Fitting an antibody Fv to a sulfur carrier protein

This site on a sulfur carrier protein from Actinomycetota posed a mixed chemical problem: a strand rich in hydrophobic side chains, charged residues close by, and a tail ending in two glycines. A binder had to cover the nonpolar surface without leaving polar groups cut off from both water and a partner. All structures and outcomes here were computed, not measured.

Target sequence: MLEVVLNGEVVTIEAPTSISKLVDELKAPTNGVAVAVNREIVPRSKWDTFFLSDQDAIEVVTIFQGG

Starting Fv: VH: QVQLVQSGAEVKKPGSSVKVSCKASGGSGDNYLIGWVRQAPGQGLEWVGSVIRVSGLTNYARKFQGRVTITADKSSNIAYMELTSLRFEDTAVYYCARLNVVFPSFEGSTFEIEEEVWGQGTTVTVSS VL: QSALTQPPSASGSPGQSVTISCTGTYNDVEISDRISWYQQHAGKVPKLMIFEVSKRPSGVPDRFSGSKSGNTASLTVSGLQAEDEADYYCSSKVVSELQMVFGGGTKLTVL

Co-folded model of the target and the binder:
Amino acid sequence: MLEVVLNGEVVTIEAPTSISKLVDELKAPTNGVAVAVNREIVPRSKWDTFFLSDQDAIEVVTIFQGG
Amino acid sequence: QVQLVQSGAEVKKPGSSVKVSCKASGGSGDNYLIGWVRQAPGQGLEWVGSVIRVSGLTNYARKFQGRVTITADKSSNIAYMELTSLRFEDTAVYYCARLNVVFPSFEGSTFEIEEEVWGQGTTVTVSS
Amino acid sequence: QSALTQPPSASGSPGQSVTISCTGTYNDVEISDRISWYQQHAGKVPKLMIFEVSKRPSGVPDRFSGSKSGNTASLTVSGLQAEDEADYYCSSKVVSELQMVFGGGTKLTVL
Repeated sequence: MLEVVLNGEVVTIEAPTSISKLVDELKAPTNGVAVAVNREIVPRSKWDTFFLSDQDAIEVVTIFQGG
Repeated sequence: QVQLVQSGAEVKKPGSSVKVSCKASGGSGDNYLIGWVRQAPGQGLEWVGSVIRVSGLTNYARKFQGRVTITADKSSNIAYMELTSLRFEDTAVYYCARLNVVFPSFEGSTFEIEEEVWGQGTTVTVSS
Repeated sequence: QSALTQPPSASGSPGQSVTISCTGTYNDVEISDRISWYQQHAGKVPKLMIFEVSKRPSGVPDRFSGSKSGNTASLTVSGLQAEDEADYYCSSKVVSELQMVFGGGTKLTVL
């Protein structure tokens, strides 16, 4: 198990967990979110091979326009 | 209603720096992104970079990487764009725009969506 | 970095329809739902006309419509009126990269 900070909240996740797996478990649209790990944006092309570490600070964010 | 008010016009010399401000007022919530877009005279719109207000997370267009710094002051609802090593081709109107952001979580998300809003623009003229 | 390609100009007579295309890459257009269209009158701030491919903000008349097929997004302006004469820009928010790209713009002339 890993302990990480997701959008400012401490959560426990399985080890190993890739960014792809995290996005999937959040049920976030893969074409509609950005992911930063320790304040560095990780390109979508690397999500399948980027594995999270204990104490990682993760930001998952999407952009919406209202109307 | 959300409004974005930008700082006044600037006249700068080549090699100097400019810092443009963008103050958001009248909206609700802290969950927004400020994007910066410029338009040179007679030219199209060009994205410069963006900042997520709450976290300070940024990304910049590749052509500005190393010359631009975009920040957000959490205490005041003001975002800034600073462009250094100014060139004649940096002469443009610089706009800020506000977009909503959501932070997904395992417990679900509640968010308010407000319309996209643009500032009035700030003219930066680089002249020797 | 991807660019969006628009025709530099388009024209139509009052009452006609005009379609402006916006062609990009797979990442910028085909898989993106964050495609917008902006109207800009000379000397004015850009105004959002279409977001999320085909949605209209409040106050935008339904004669402005958007669509997408493959790598091409389209803005259709029907029932052309004189005030529609403006520059039109498409944009894509490449959210996974926290990026935004614009087309080169299309000058729409109402004859």

Numbering is sequential along each chain, rather than by an antibody scheme. In the starting design, the first current lead, CDR-H3 paired with the target strand at T62 and F64, CDR-H2 lay near target R39 and E59, and both chains met target Q65.

Step 1, heavy-chain L57Y + E116Y, ranked far worse than the start. In CDR-H2, L57 had nestled among target A36, R39, I41 and E59, while E116 in CDR-H3 had hydrogen bonded to target Q65. The variant could not be placed reliably, so crowding by either tyrosine is only a guess.

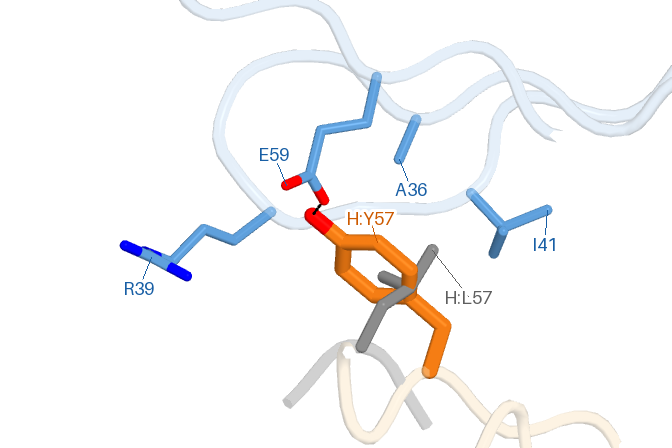
Heavy-chain L57Y beside target A36, R39, I41 and E59, with the old side chain gray, the new one orange and target residues blue. Only one of the repeated predictions is pictured each time, with dashes for its possible hydrogen bonds; the text goes by what most predictions agree on, which may be fewer bonds.

Step 2, heavy-chain L57M + light-chain L98R, was predicted to destabilize the complex severely. Both leucines had rested against target I41, the second from CDR-L3. A charge may suit that hydrophobic spot poorly, but there was no dependable bound model, and the methionine could also have contributed.

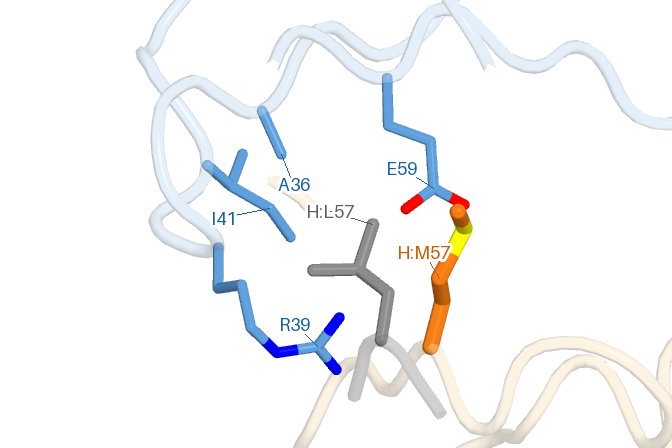
Heavy-chain L57M, overlaid on the earlier pose, near target A36, R39, I41 and E59.

In step 3, heavy-chain N100E + light-chain P57N ranked about level with the current lead and was not kept. Heavy-chain position 100 retained its backbone hydrogen bond to target F64, a bond that needs no particular side chain. Light-chain position 57, in CDR-L2, only skimmed the target's tail either way.

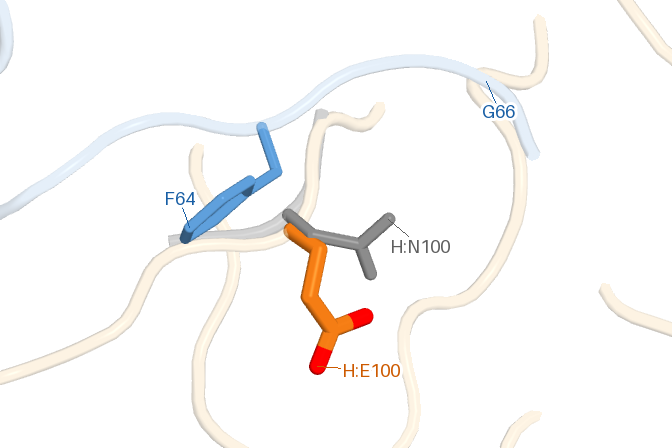
Heavy-chain N100E with target F64 and G66.

Step 4, heavy-chain E114G, was predicted to stabilize the complex and became the current lead. This CDR-H3 glutamate had just grazed target G66, whereas glycine made a backbone-to-backbone hydrogen bond with it. Glycine's conformational freedom probably let the main chains approach. Elsewhere, light-chain L98 gained contact with target A34, and light-chain S96 eased away from target R44.

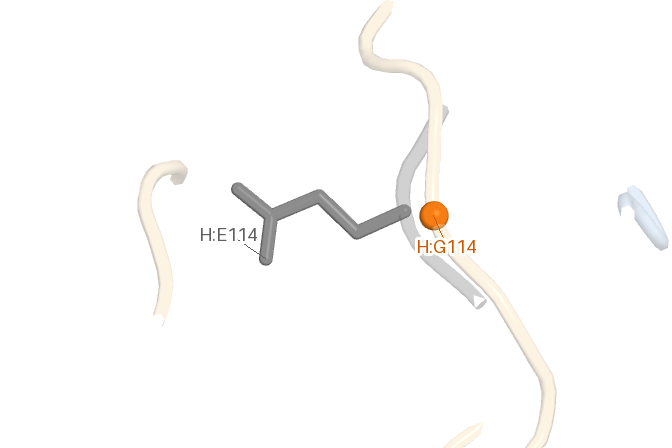
Heavy-chain E114G, with no target residue near enough to be drawn.

With heavy-chain I52R in step 5, the design ranked far worse. The CDR-H2 isoleucine had leaned on target V61. No trustworthy pose emerged, but a long, charged side chain plausibly fits badly against a valine, which offers nothing to replace its bound water.

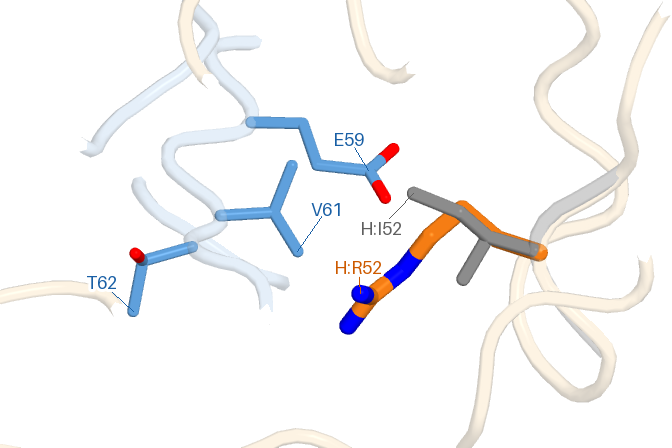
Heavy-chain I52R, overlaid on the earlier pose, near target E59, V61 and T62.

Step 6 combined heavy-chain L33W + E115G and ranked worse. In CDR-H1, tryptophan made fuller contact with target I63 than leucine had, while position 115 in CDR-H3 stayed at the fringe of target G66. However, heavy-chain I52, G56 and L57 lost their respective contacts with target V61, R39 and I41. The bulky ring may have displaced CDR-H2, though neither mutation was tested alone.

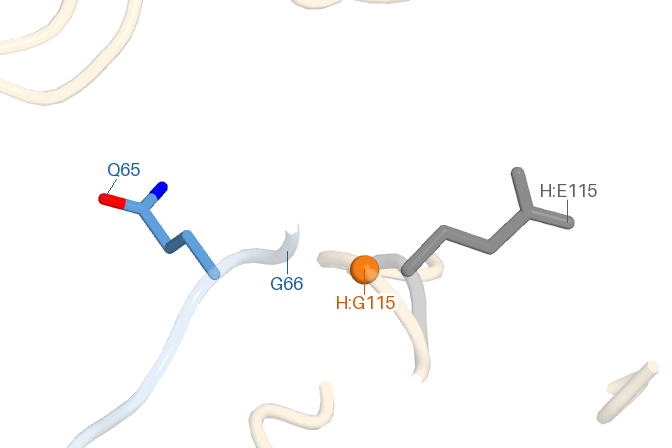
Heavy-chain E115G with target Q65 and G66.

Step 7, heavy-chain L57V + F106S, was predicted to destabilize the complex greatly. F106 in CDR-H3 had filled a largely hydrophobic patch formed by target L6, V11, E25 and L26, which serine scarcely reached. The shorter valine lost target E59, and heavy-chain G56 lost its hydrogen bond to target R39. Lost burial is a likely cause, at either position or both.

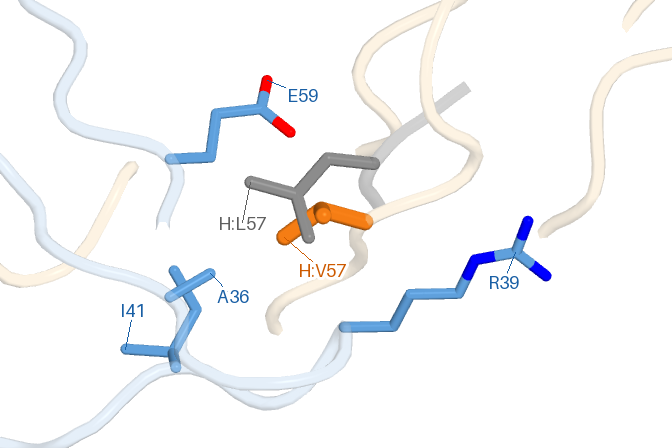
Heavy-chain L57V among target A36, R39, I41 and E59.

Light-chain R34D + S96K, in step 8, ranked worse. R34 in CDR-L1 had donated a hydrogen bond to the backbone of target I63, which a charged aspartate cannot do. In CDR-L3, lysine gave up serine's loose contacts around target V33 and R44, and neighboring light-chain V95 came off target G32 and V33.

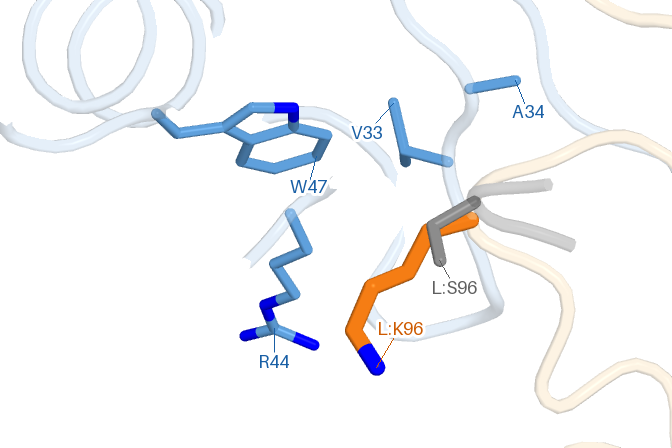
Light-chain S96K near target V33, A34, R44 and W47.

Step 9, heavy-chain S55R, was predicted to destabilize the complex. The CDR-H2 serine had hydrogen bonded to target E59 and, through its backbone, to target R39. Arginine formed a salt bridge with target E59 and bonded to the backbone of target N7, but dropped the R39 bond. Heavy-chain L57 and F103 also lost target E59, and heavy-chain F106 lost target V11. The salt bridge apparently did not repay that disturbance.

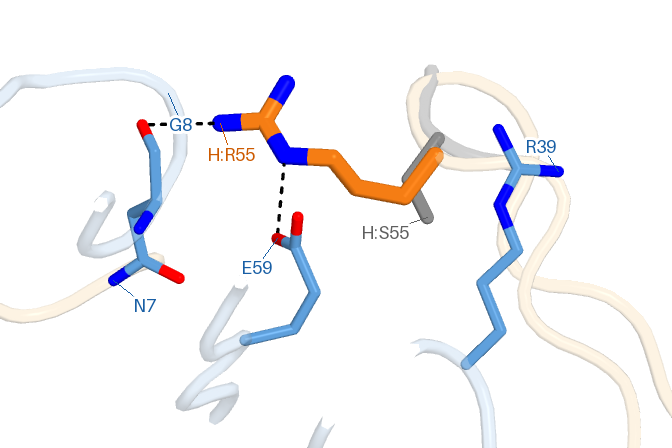
Heavy-chain S55R with target N7, G8, R39 and E59.

In step 10, heavy-chain E115N + light-chain S96M ranked worse. Both positions had been marginal, and both gained: asparagine hydrogen bonded to the backbone of target G67, and methionine lay against target R44. The only loss was between heavy-chain F103 and target E59, so the contacts do not readily explain the result.

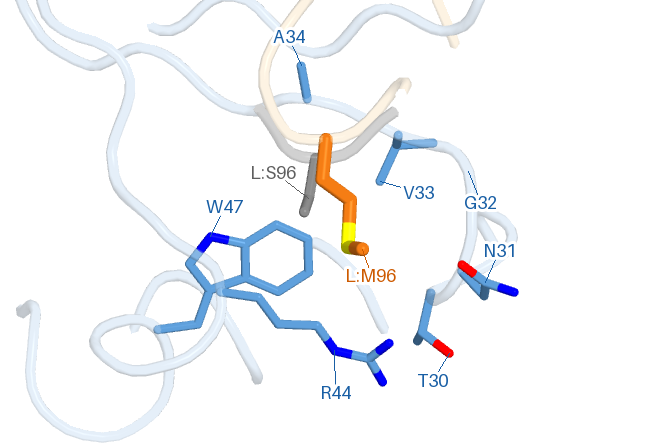
Light-chain S96M near target G32, V33, A34, R44 and W47.

Step 11, heavy-chain P104F + light-chain E97L, ranked better and was carried forward. The CDR-H3 proline had contacted target A28 and V60, with a backbone hydrogen bond to target N7. Phenylalanine kept these, extended to target P29, V33 and T62, and added a backbone bond with target V60. Unlike proline, it has an amide hydrogen to donate, and its ring suits a nonpolar hollow. Light-chain position 97 in CDR-L3 still only brushed target I41 and P43. The contacts suggest the phenylalanine mattered, but the two effects were not separated.

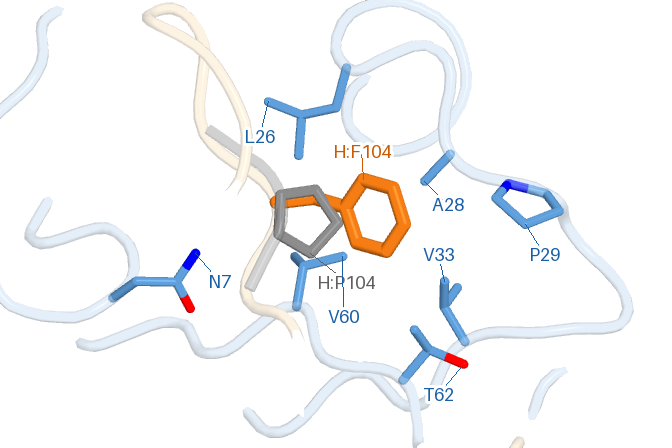
Heavy-chain P104F among target N7, A28, P29, V33, V60 and T62.

Light-chain F51Y + K93L, in step 12, was predicted to stabilize the complex and joined the current lead. At framework position 51, tyrosine stayed against target Q65 and G66 but left G67. Position 93 in CDR-L3 switched from target Q65 to I63. Exchanging a lysine at the interface for a hydrophobic contact may have lowered the cost of shedding water, although the gain belongs to the pair.

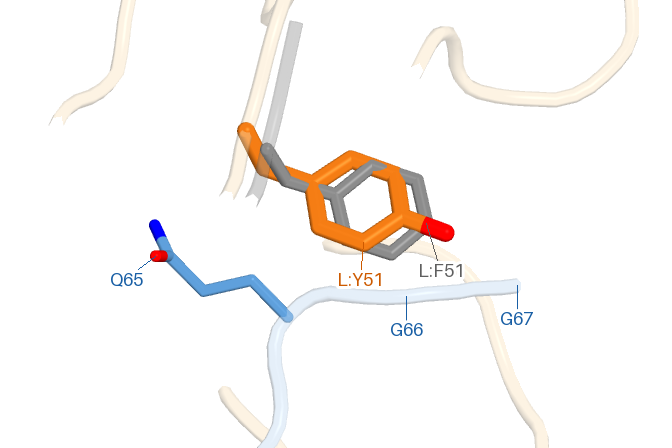
Light-chain F51Y beside target Q65, G66 and G67.

Step 13 introduced heavy-chain L33R + E116Y, which ranked worse. Arginine gave up the leucine's contact with target I63, and tyrosine lay against target Q65 without the glutamate's hydrogen bond. New contacts from heavy-chain V101 to target I63 and from light-chain R34 to target F64 seemingly did not compensate.

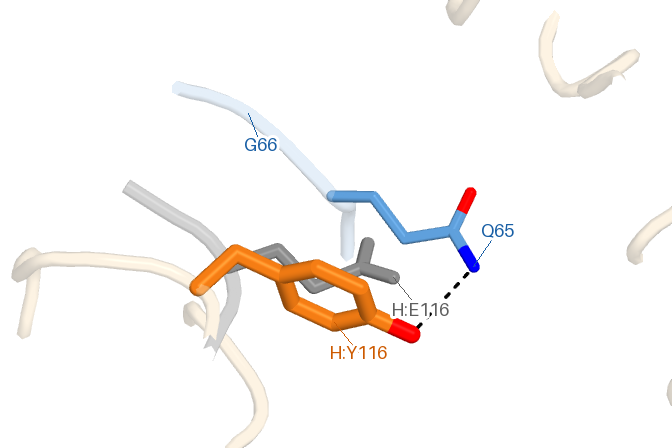
Heavy-chain E116Y with target Q65 and G66.

In step 14, heavy-chain V102I + F111E left the ranking essentially unchanged, and the current lead stood. Within CDR-H3, isoleucine kept valine's backbone bond to target T62 and also reached target F64, while glutamate lost the phenylalanine's contact with that same residue. The changes may have offset each other, or both mattered little.

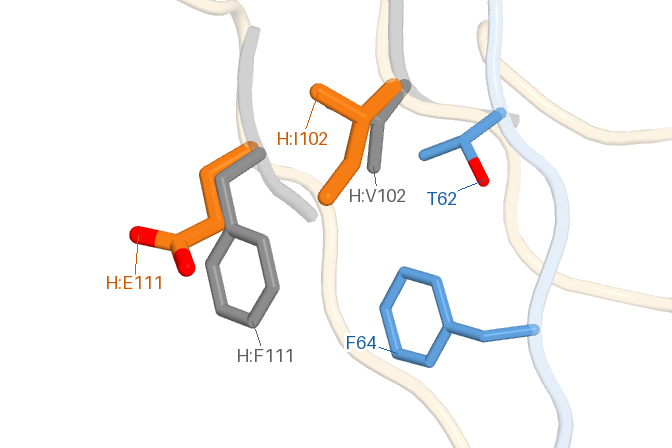
Heavy-chain V102I + F111E near target T62 and F64.

Step 15, heavy-chain E115H, ranked about the same and was not adopted. Glutamate had made glancing contact with target G67, and histidine did little more with target Q65 and G67, consistent with a peripheral side chain.

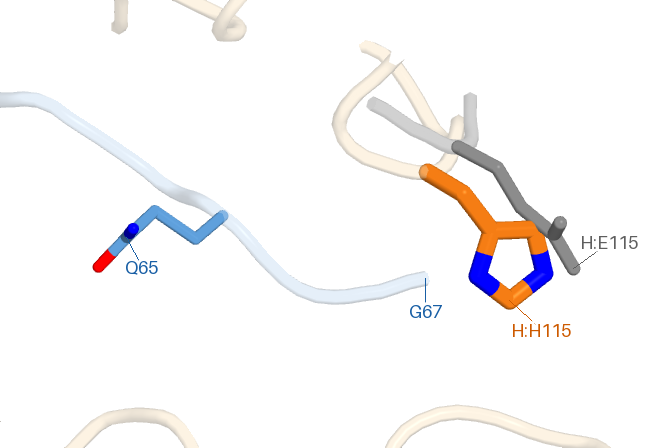
Heavy-chain E115H with target Q65 and G67.

Heavy-chain N59S + F111P, in step 16, ranked better and became the current lead. Serine in CDR-H2 made less contact with target I41 than asparagine had, and proline left target F64. Neighbors took over, with heavy-chain L57 settling on target I41 and heavy-chain E112 on target F64. The benefit may have been indirect, with serine making room or proline shaping the loop.

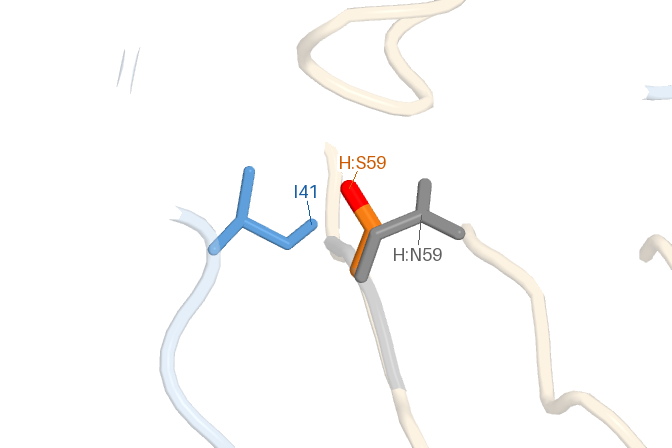
Heavy-chain N59S beside target I41.

That design was the best overall and ranked far better than the start, with a confidently predicted interface. It carried heavy-chain N59S + P104F + F111P + E114G and light-chain F51Y + K93L + E97L.

Final Fv: VH: QVQLVQSGAEVKKPGSSVKVSCKASGGSGDNYLIGWVRQAPGQGLEWVGSVIRVSGLTSYARKFQGRVTITADKSSNIAYMELTSLRFEDTAVYYCARLNVVFFSFEGSTPEIGEEVWGQGTTVTVSS VL: QSALTQPPSASGSPGQSVTISCTGTYNDVEISDRISWYQQHAGKVPKLMIYEVSKRPSGVPDRFSGSKSGNTASLTVSGLQAEDEADYYCSSLVVSLLQMVFGGGTKLTVL

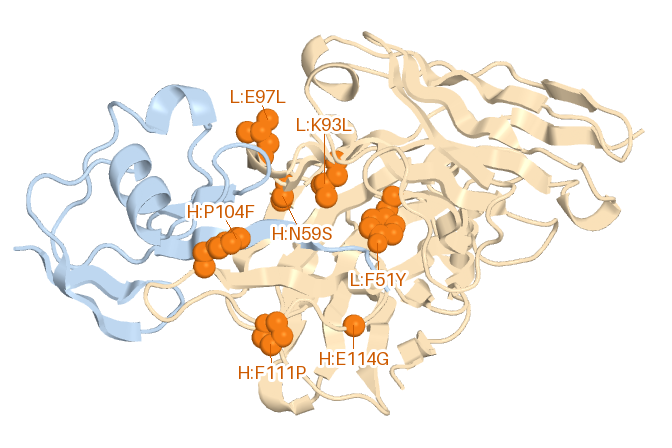
The whole final complex, with the target pale blue, the binder pale orange and side chains that differ from the start as orange spheres.

For this target, the predictions favored backbone pairing flanked by hydrophobic side chains. Heavy-chain positions 100, 102 and 104 paired with target F64, T62 and V60, and phenylalanines at heavy-chain 104 and 106 covered the adjoining nonpolar patches. Aliphatic residues suited heavy-chain 52 and 57 and light-chain 93, 95 and 98, around target V33, I41, V61 and I63. Glycine at heavy-chain 114 was the only mutation predicted to help on its own, although its bond to target G66 was absent from the final model.

The favored designs also kept specific polar partners: a small heavy-chain S55 for target R39 and E59, heavy-chain E116 for target Q65, and light-chain R34 as a donor to the strand. The predictions argued against arginine at heavy-chain 52 or 55 and, from paired mutations only, against replacing heavy-chain L33, L57, F106 or E116, or light-chain R34 or S96. An added contact was no guarantee of a better ranking, especially when neighboring residues lost theirs.